# Designing a nanobody against Clostridium ORFA

The target is the ORFA polypeptide from Clostridium, or possibly one domain of it.

Target sequence: MKQDALITGVKKYNFKNNDGENVKGAKISYLIDESDTDGENITGYLPRQASIKDMSLISGLVELPGVYEINFKTVSGANNKEELKIIGIDFQKSCDFKNVFVG

Starting nanobody: QVQLVETGGGLVQAGGSLRLSCAASGRSLSNYDIAWFRQAPGTEREFVALIVDFGATLYADSVKGRFVISRDNDKNMAYLQMNSLKSEDTAIYYCGADGFGRDPDLTSAEEYDYWGQGTQVTVSS

Predicted complex (target, then binder):
């Protein structure tokens, strides 16, 4: 499943486990063109997030914020629950985010 | 928004075991890092254990080798197995979830945006 997204940031894990090994991985924050409005308590587009173990997927996230195509793989868990895992992130176009603030 | 509820606390004798559960609703725990903290009266919340989305863990030195954190994303649950309990383990235990916090220190309570209401663990001698 492919999803166009505005990826707004990436945060790499920065800790060592009890065996002294660096934990590899990252989280991304992103928006999609799908409103999260729900009743009176939620309005607009809320940040979404995903964790990524394969650091090769985030090496191209040099243009942030930026528009990317995120490739998800659906996997079945126990009780037939669906889970989405990111298997690819492809740059689409730049986002002129800083000019949002210029009058 | 994720909502968390802790269960499994109670009174146990020193040397005993308890298993705490953290049930999530509203959103899947997939892509969240989960931690257990505890708080005794008159103290700040103390880090106990964490598990990131893909399973890497870290324990406070005071519980390493006695406690085991785990998660079951299919059931939207996290767990803390507490063995060889001591009176010093008496506290309210809180489950916290971190989506995309601004504090890079995952052992800091300020990194976690979502919290349960806590479950009391009392270890008697």
């Amino acid at each position: 499943m492919k999803q166009d997204a505005l990826i707004t940031g990436v945060k790499k894990y920065n800790f060592k486990n009890n065996d002294g090994e660096n934990v590899k991985g990252a989280k991304i924050s992103y928006l999609i063109d799908e409103s999260d409005t729900d009743g009176e308590n939620i309005t607009g587009y809320l940040p979404r997030q995903a964790s990524i173990k394969d650091m090769s997927l985030i090496s191209g996230l040099v243009e942030l914020p930026g528009v990317y195509e995120i490739n998800f793989k659906t996997v079945s868990g126990a009780n037939n629950k669906e889970e989405l895992k990111i298997i690819g992130i492809d740059f689409q176009k730049s986002c002129d985010f800083k000019n949002v603030f210029v009058g | 928004q994720v909502q968390l509820v802790e269960t499994g606390g109670g009174l146990v004798q020193a040397g005993g075991s308890l298993r705490l559960s953290c049930a999530a609703s509203g959103r899947s725990l997939s892509n969240y890092d989960i931690a257990w903290f505890r708080q005794a009266p008159g103290t700040e919340r103390e880090f106990v254990a964490l598990i990131v989305d893909f399973g890497a863990t870290l324990y406070a030195d005071s519980v390493k080798g006695r406690f085991v954190i785990s998660r079951d994303n299919d059931k939207n649950m996290a767990y803390l197995q507490m063995n060889s309990l001591k009176s010093e383990d008496t506290a309210i235990y809180y489950c916290g979830a971190d989506g995309f916090g601004r504090d890079p220190d995952l052992t800091s309570a300020e990194e976690y945006d979502y919290w349960g209401q806590g479950t009391q663990v009392t270890v008697s001698s």

The site lies mostly on strands. It includes the target's aromatic Tyr13 and Phe15, positively charged Lys11, Lys27 and Lys53, and polar Asn18, Gln49 and Ser51. Numbering is sequential along each chain, without an antibody scheme.

All structures and binding effects here come from computation, not measurement. Each variant is compared with the parent sequence, meaning the best design so far. Replacements are always in the binder, whose binding loops are CDR1, CDR2 and CDR3.

## Variant 1

Q: What does Val52 to Asn do in CDR2?

A: It is predicted to weaken binding, and no reliable pose emerges. Valine rests against target Tyr13 and Phe15, whose rings probably suit a hydrophobic partner better than a polar amide.

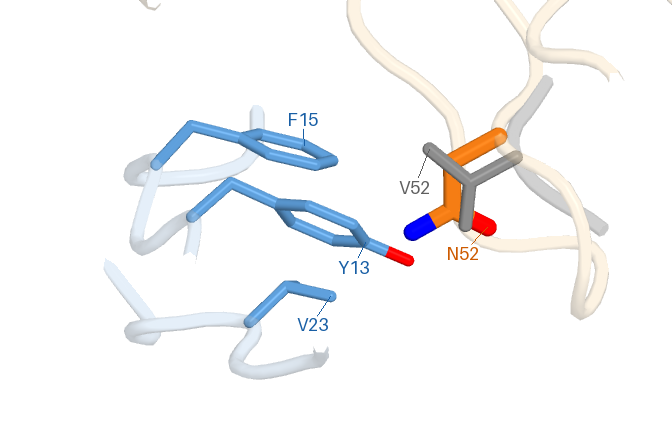
Val52 to Asn near target Tyr13, Phe15 and Val23, with the old side chain gray, the new one orange and target residues blue. Each close-up shows one of several predicted models, with close polar atoms joined by dashes; the discussion ignores those that don't recur across predictions.

## Variant 2

Q: What happens with Gly99 to Asp and Phe100 to Trp in CDR3?

A: Predicted binding is about unchanged. Asp99 keeps the backbone hydrogen bond to target Lys27. Trp100 covers the same patch as phenylalanine and reaches target Gly9, but loses a backbone hydrogen bond to target Gln49. Gains and losses may cancel.

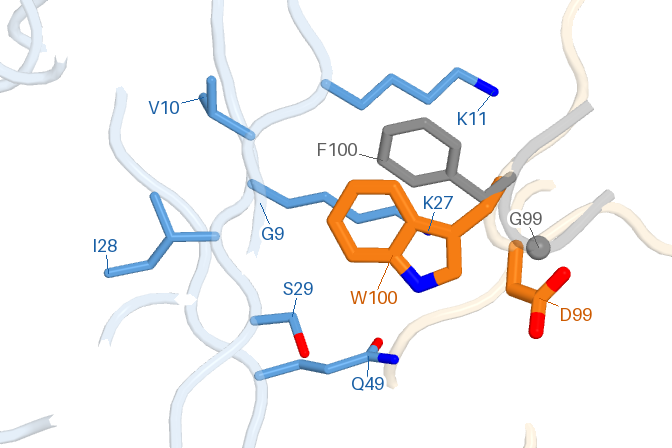
Gly99 to Asp and Phe100 to Trp near target Lys11, Lys27 and Gln49, with the old binder laid onto the new pose.

## Variant 3

Q: How does Tyr32 to Pro in CDR1 fare?

A: Predicted binding stays much the same. Tyrosine only grazes target Gln49 and proline makes no lasting contact, so the ring seems to contribute little.

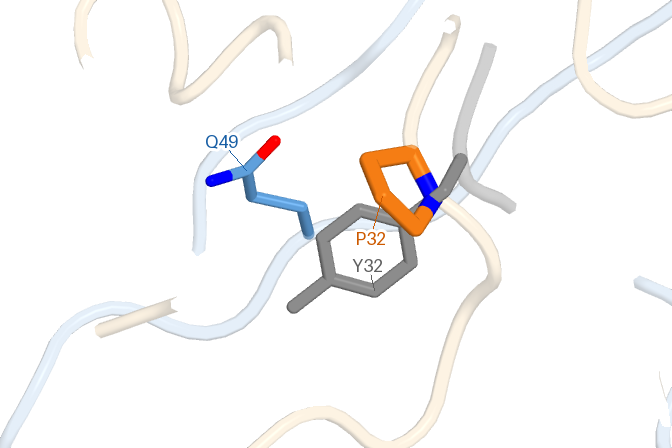
Tyr32 to Pro beside target Gln49.

## Variant 4

Q: What follows from Asp98 to Tyr with Gly99 to His in CDR3?

A: Predicted binding is much weaker, with no dependable pose. Both original residues hydrogen-bond to target Lys27 through the backbone, and Asp98 adds a salt bridge. Two rings may crowd this spot, though their effects cannot be separated.

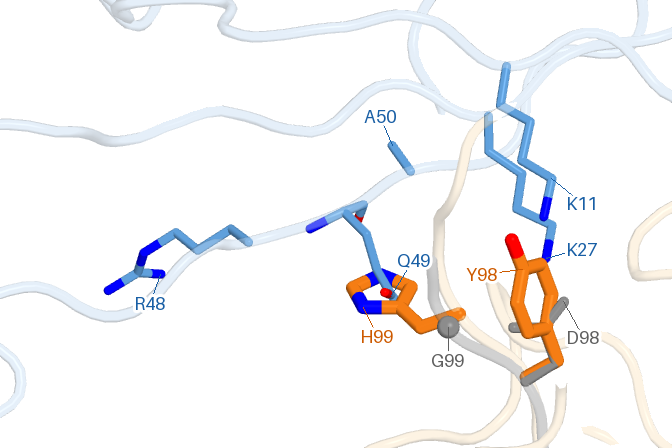
Asp98 to Tyr and Gly99 to His, laid onto the earlier pose near target Lys11, Lys27 and Gln49.

## Variant 5

Q: What about Asp98 to Trp with Arg102 to Ser in CDR3?

A: Predicted binding is reduced, and the pose is uncertain. Arg102 only brushes target Lys11, while Asp98 pairs with target Lys27. Bulk at position 98 is a plausible but unproven cause.

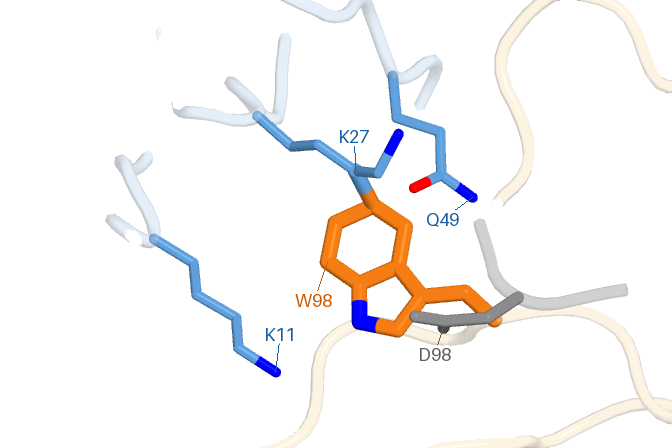
Asp98 to Trp near target Lys11, Lys27 and Gln49.

## Variant 6

Q: What do Leu29 to Phe in CDR1 and Asp98 to Gln in CDR3 do?

A: They leave predicted binding about level. Neither residue at position 29 holds a target contact. Gln98 trades the bonds to target Lys27 for a hydrogen bond to target Lys11, suggesting that the salt bridge is dispensable.

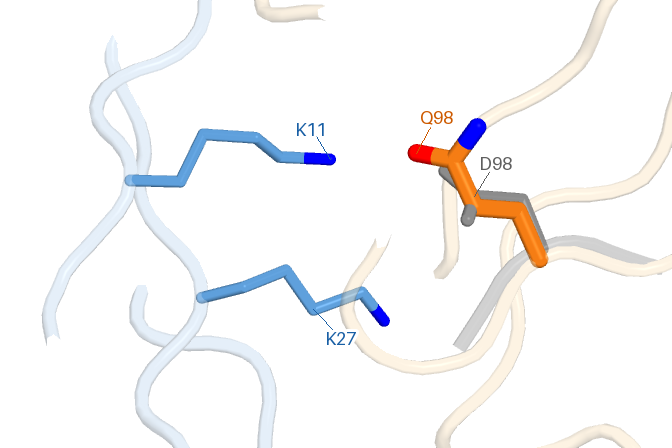
Asp98 to Gln near target Lys11 and Lys27.

## Variant 7

Q: How does Leu58 to Asn in CDR2 affect the design?

A: Predicted binding is weaker, and the binder cannot be placed with confidence. Leucine lies against target Phe15, Asn17 and Asn18. Asparagine is similar in size but polar, and probably covers the phenyl ring poorly.

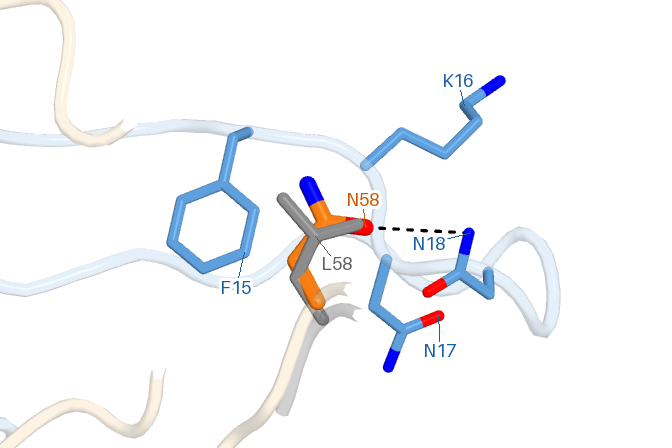
Leu58 to Asn near target Phe15, Asn17 and Asn18.

## Variant 8

Q: What comes of Phe54 to Gly with Tyr59 to Phe in CDR2?

A: Predicted binding is roughly unchanged. Phe59 keeps the packing and backbone hydrogen bond with target Asn18, which need no hydroxyl. Gly54 gives up packing on target Tyr13, Val23 and Gly25 and hardly reaches target Lys53. The contacts do not explain why this costs so little.

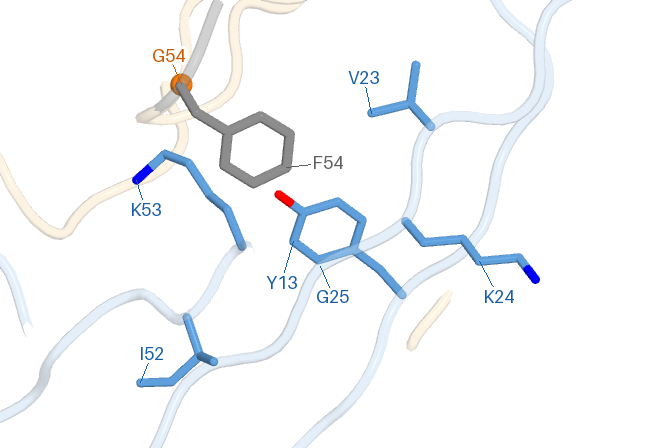
Phe54 to Gly near target Tyr13, Val23, Gly25 and Lys53.

## Variant 9

Q: What is the effect of Asp33 to Ile in CDR1 with Gly99 to Asp in CDR3?

A: The pair is predicted to strengthen binding and becomes the parent sequence. Ile33 still packs on target Tyr13, but lacks aspartate's hydrogen bond to it and salt bridge to target Lys27. Asp99 keeps its backbone bond to that lysine and adds a hydrogen bond to target Gln49. A hydrophobic side chain may suit the tyrosine ring better.

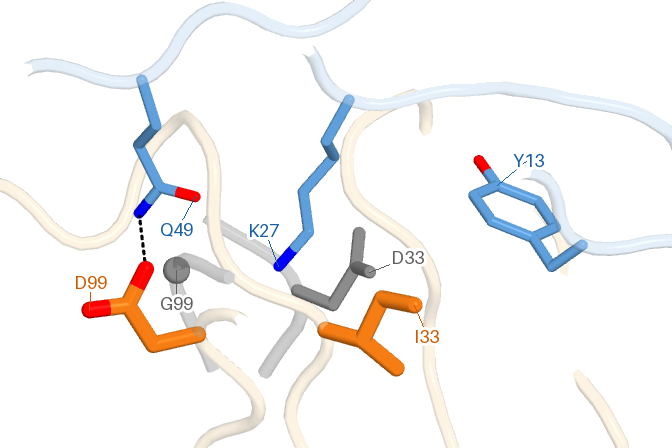
Asp33 to Ile and Gly99 to Asp near target Tyr13, Lys27 and Gln49.

## Variant 10

Q: What does Phe100 to Trp in CDR3 do on its own?

A: Predicted binding is improved, and the replacement is carried forward. The larger ring keeps the packing on target Lys11, Lys27, Ile28 and Ser29, though not Gln49, and binder Asp99 gains a salt bridge to target Lys27. This design differs from variant 2 only by Ile33, suggesting that the isoleucine matters.

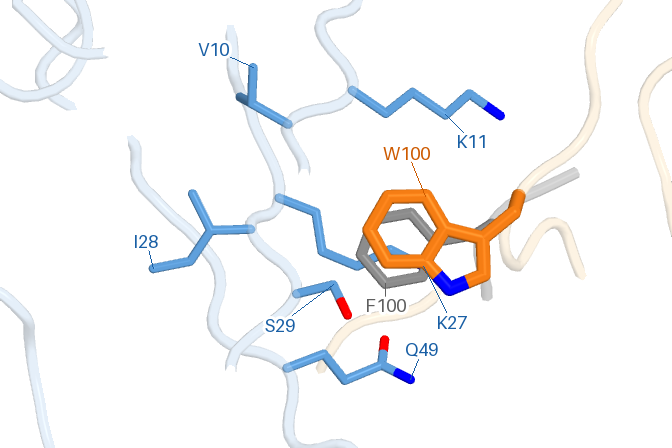
Phe100 to Trp near target Lys11, Lys27, Ile28 and Ser29.

## Variant 11

Q: How do Asp53 to Tyr in CDR2 and Leu106 to Tyr in CDR3 fare?

A: Predicted binding holds about steady. Tyr53 packs on target Tyr13, Lys27 and Ser51 but loses aspartate's hydrogen bonds to the tyrosine and serine. Position 106 moves from target Phe15 to Tyr13. These exchanges appear to balance.

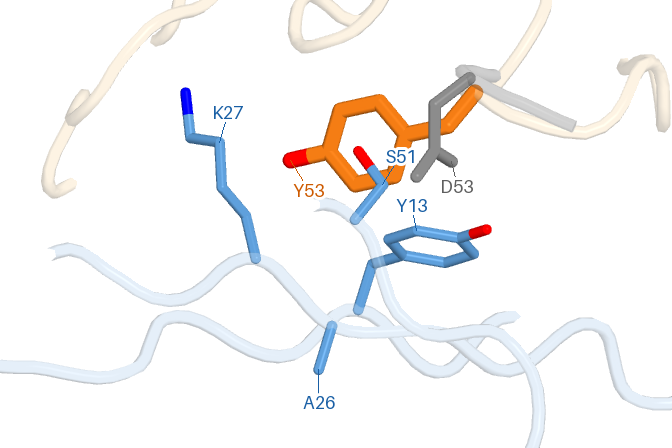
Asp53 to Tyr near target Tyr13, Lys27 and Ser51.

## Variant 12

Q: What happens with Phe54 to Asp in CDR2 and Asp99 to Gln in CDR3?

A: Predicted binding is sharply reduced. Asp54 forms a salt bridge with target Lys53 but abandons packing on target Tyr13, Val23 and Lys24. Gln99 loses aspartate's bonds to target Lys27 and Gln49. One new salt bridge at position 54 apparently cannot make up for these losses.

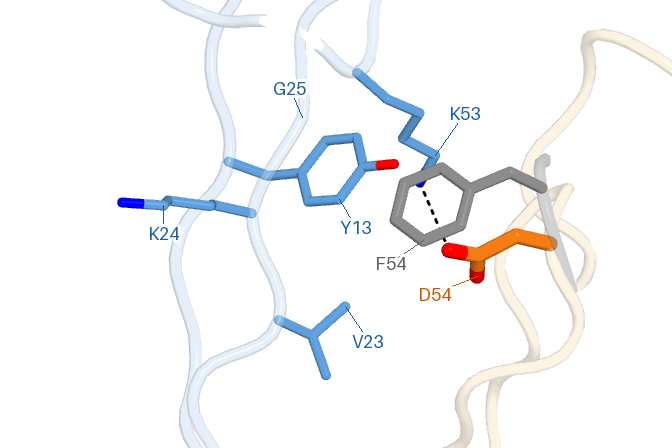
Phe54 to Asp near target Tyr13, Val23, Lys24 and Lys53.

## Variant 13

Q: What about Phe54 to Glu in CDR2 with Asp98 to Glu in CDR3?

A: Together they are predicted to weaken binding greatly. The pose shifts, and neither glutamate holds a target contact. Phe54's packing disappears, as does the salt bridge that Asp98 makes with target Lys11 in the parent sequence. Since glycine is tolerated at 54, added charge may matter more than the missing ring.

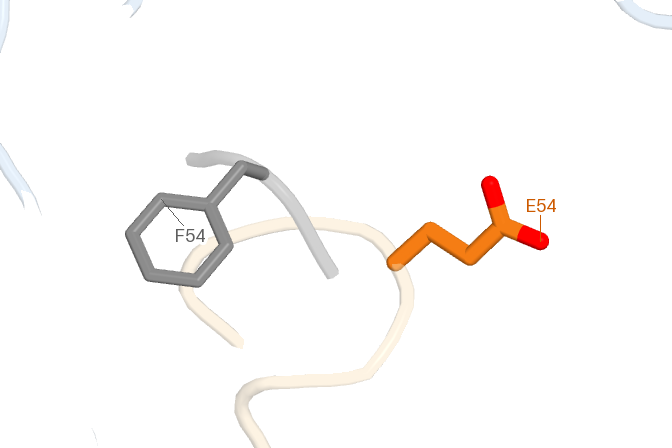
Phe54 to Glu, with the old binder laid onto the new pose and no target residue close enough to draw.

## Variant 14

Q: What follows from Tyr32 to Asp in CDR1 with Asp53 to Pro in CDR2?

A: Predicted binding is stronger, and both replacements enter the parent sequence. Asp32 exchanges a glancing contact with target Gln49 for a salt bridge with target Lys27. Pro53 keeps only the packing on target Ser51, and binder Phe54 shifts toward that serine. The salt bridge may help, as may a stiffer loop, but neither replacement is tested alone.

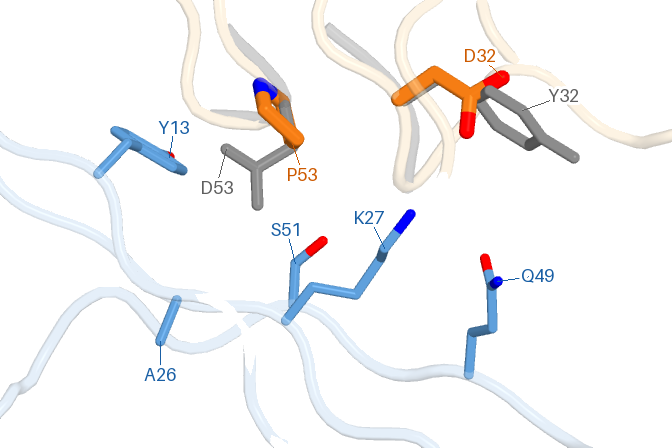
Tyr32 to Asp and Asp53 to Pro near target Lys27, Gln49 and Ser51.

## Variant 15

Q: What do Phe54 to Ile and Leu58 to Ile do in CDR2?

A: Predicted binding is far weaker. Ile54 leaves target Ser51 and Ile52 for Tyr13, keeping Lys53, while Ile58 keeps target Phe15 but loses Asn17. Binder Ile33 and Leu50 also lose their packing on the target's two rings. Branching close to the backbone may disturb the fit.

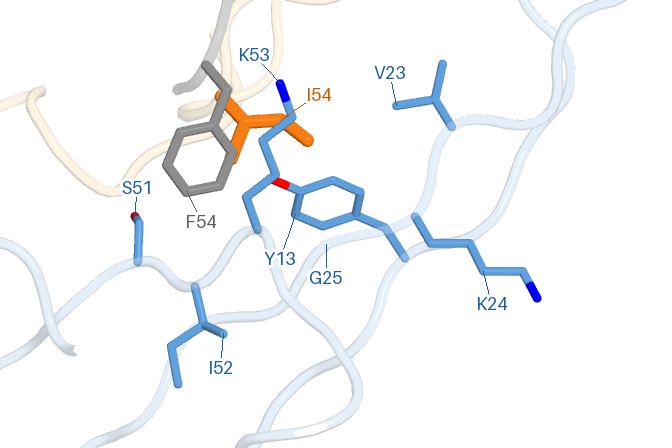
Phe54 to Ile near target Tyr13, Ser51, Ile52 and Lys53.

## Variant 16

Q: How do Phe54 to Tyr and Thr57 to Val in CDR2 fare?

A: Predicted binding is essentially unchanged. Tyr54 keeps target Lys53 and trades target Ser51 and Ile52 for Val23 and a hydrogen bond to the Lys24 backbone. Position 57 only skims target Phe15 and Asn17 either way, so probably matters little.

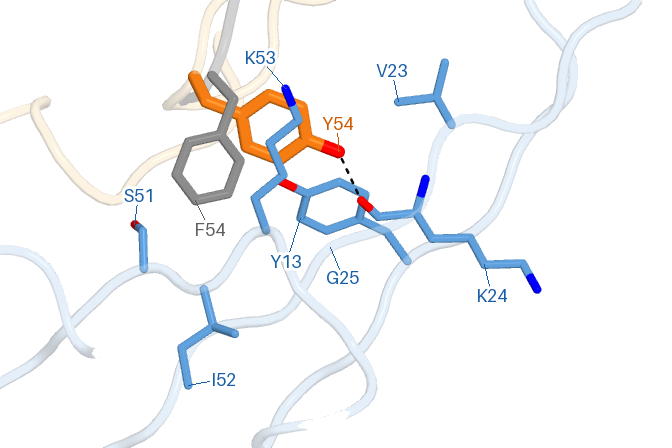
Phe54 to Tyr near target Val23, Lys24 and Lys53.

## What this target wants

The best design is variant 14, which carries Tyr32 to Asp, Asp33 to Ile, Asp53 to Pro, Gly99 to Asp and Phe100 to Trp. Its interface is modelled with confidence, and its predicted binding is far stronger than the starting nanobody's.

Final sequence: QVQLVETGGGLVQAGGSLRLSCAASGRSLSNDIIAWFRQAPGTEREFVALIVPFGATLYADSVKGRFVISRDNDKNMAYLQMNSLKSEDTAIYYCGADDWGRDPDLTSAEEYDYWGQGTQVTVSS

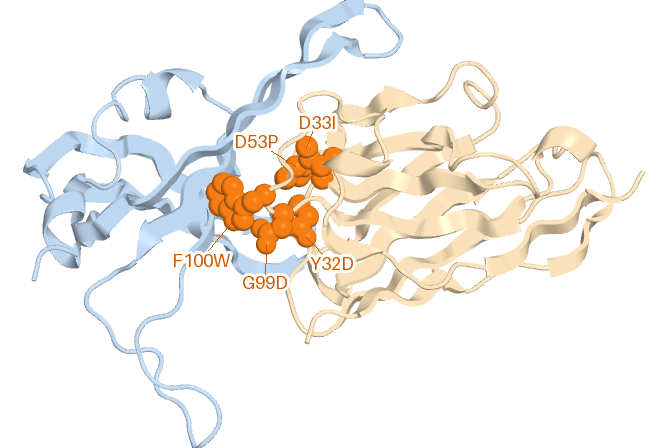
The final complex, with the target pale blue, the binder pale orange and side chains that differ from the start as orange spheres.

The predictions favor hydrophobic cover for target Tyr13 and Phe15, supplied by binder Ile33, Leu50, Val52, Leu58 and Leu106. They also favor acids facing the strand lysines: binder Asp32 and Asp99 at target Lys27, and binder Asp98 and Glu111 at target Lys11. Binder position 100 does best with tryptophan, lying across both lysines and target Ile28 and Ser29. Binder Asn31 and Pro53 hold target Ser51, and phenylalanine or tyrosine serves at binder position 54.

On the binder, the predictions argue against asparagine at 52 or 58. Less certainly, because these replacements come in pairs, they disfavor acids at 54, isoleucine at 54 and 58 together, large rings or glutamate at 98, and histidine or glutamine at 99.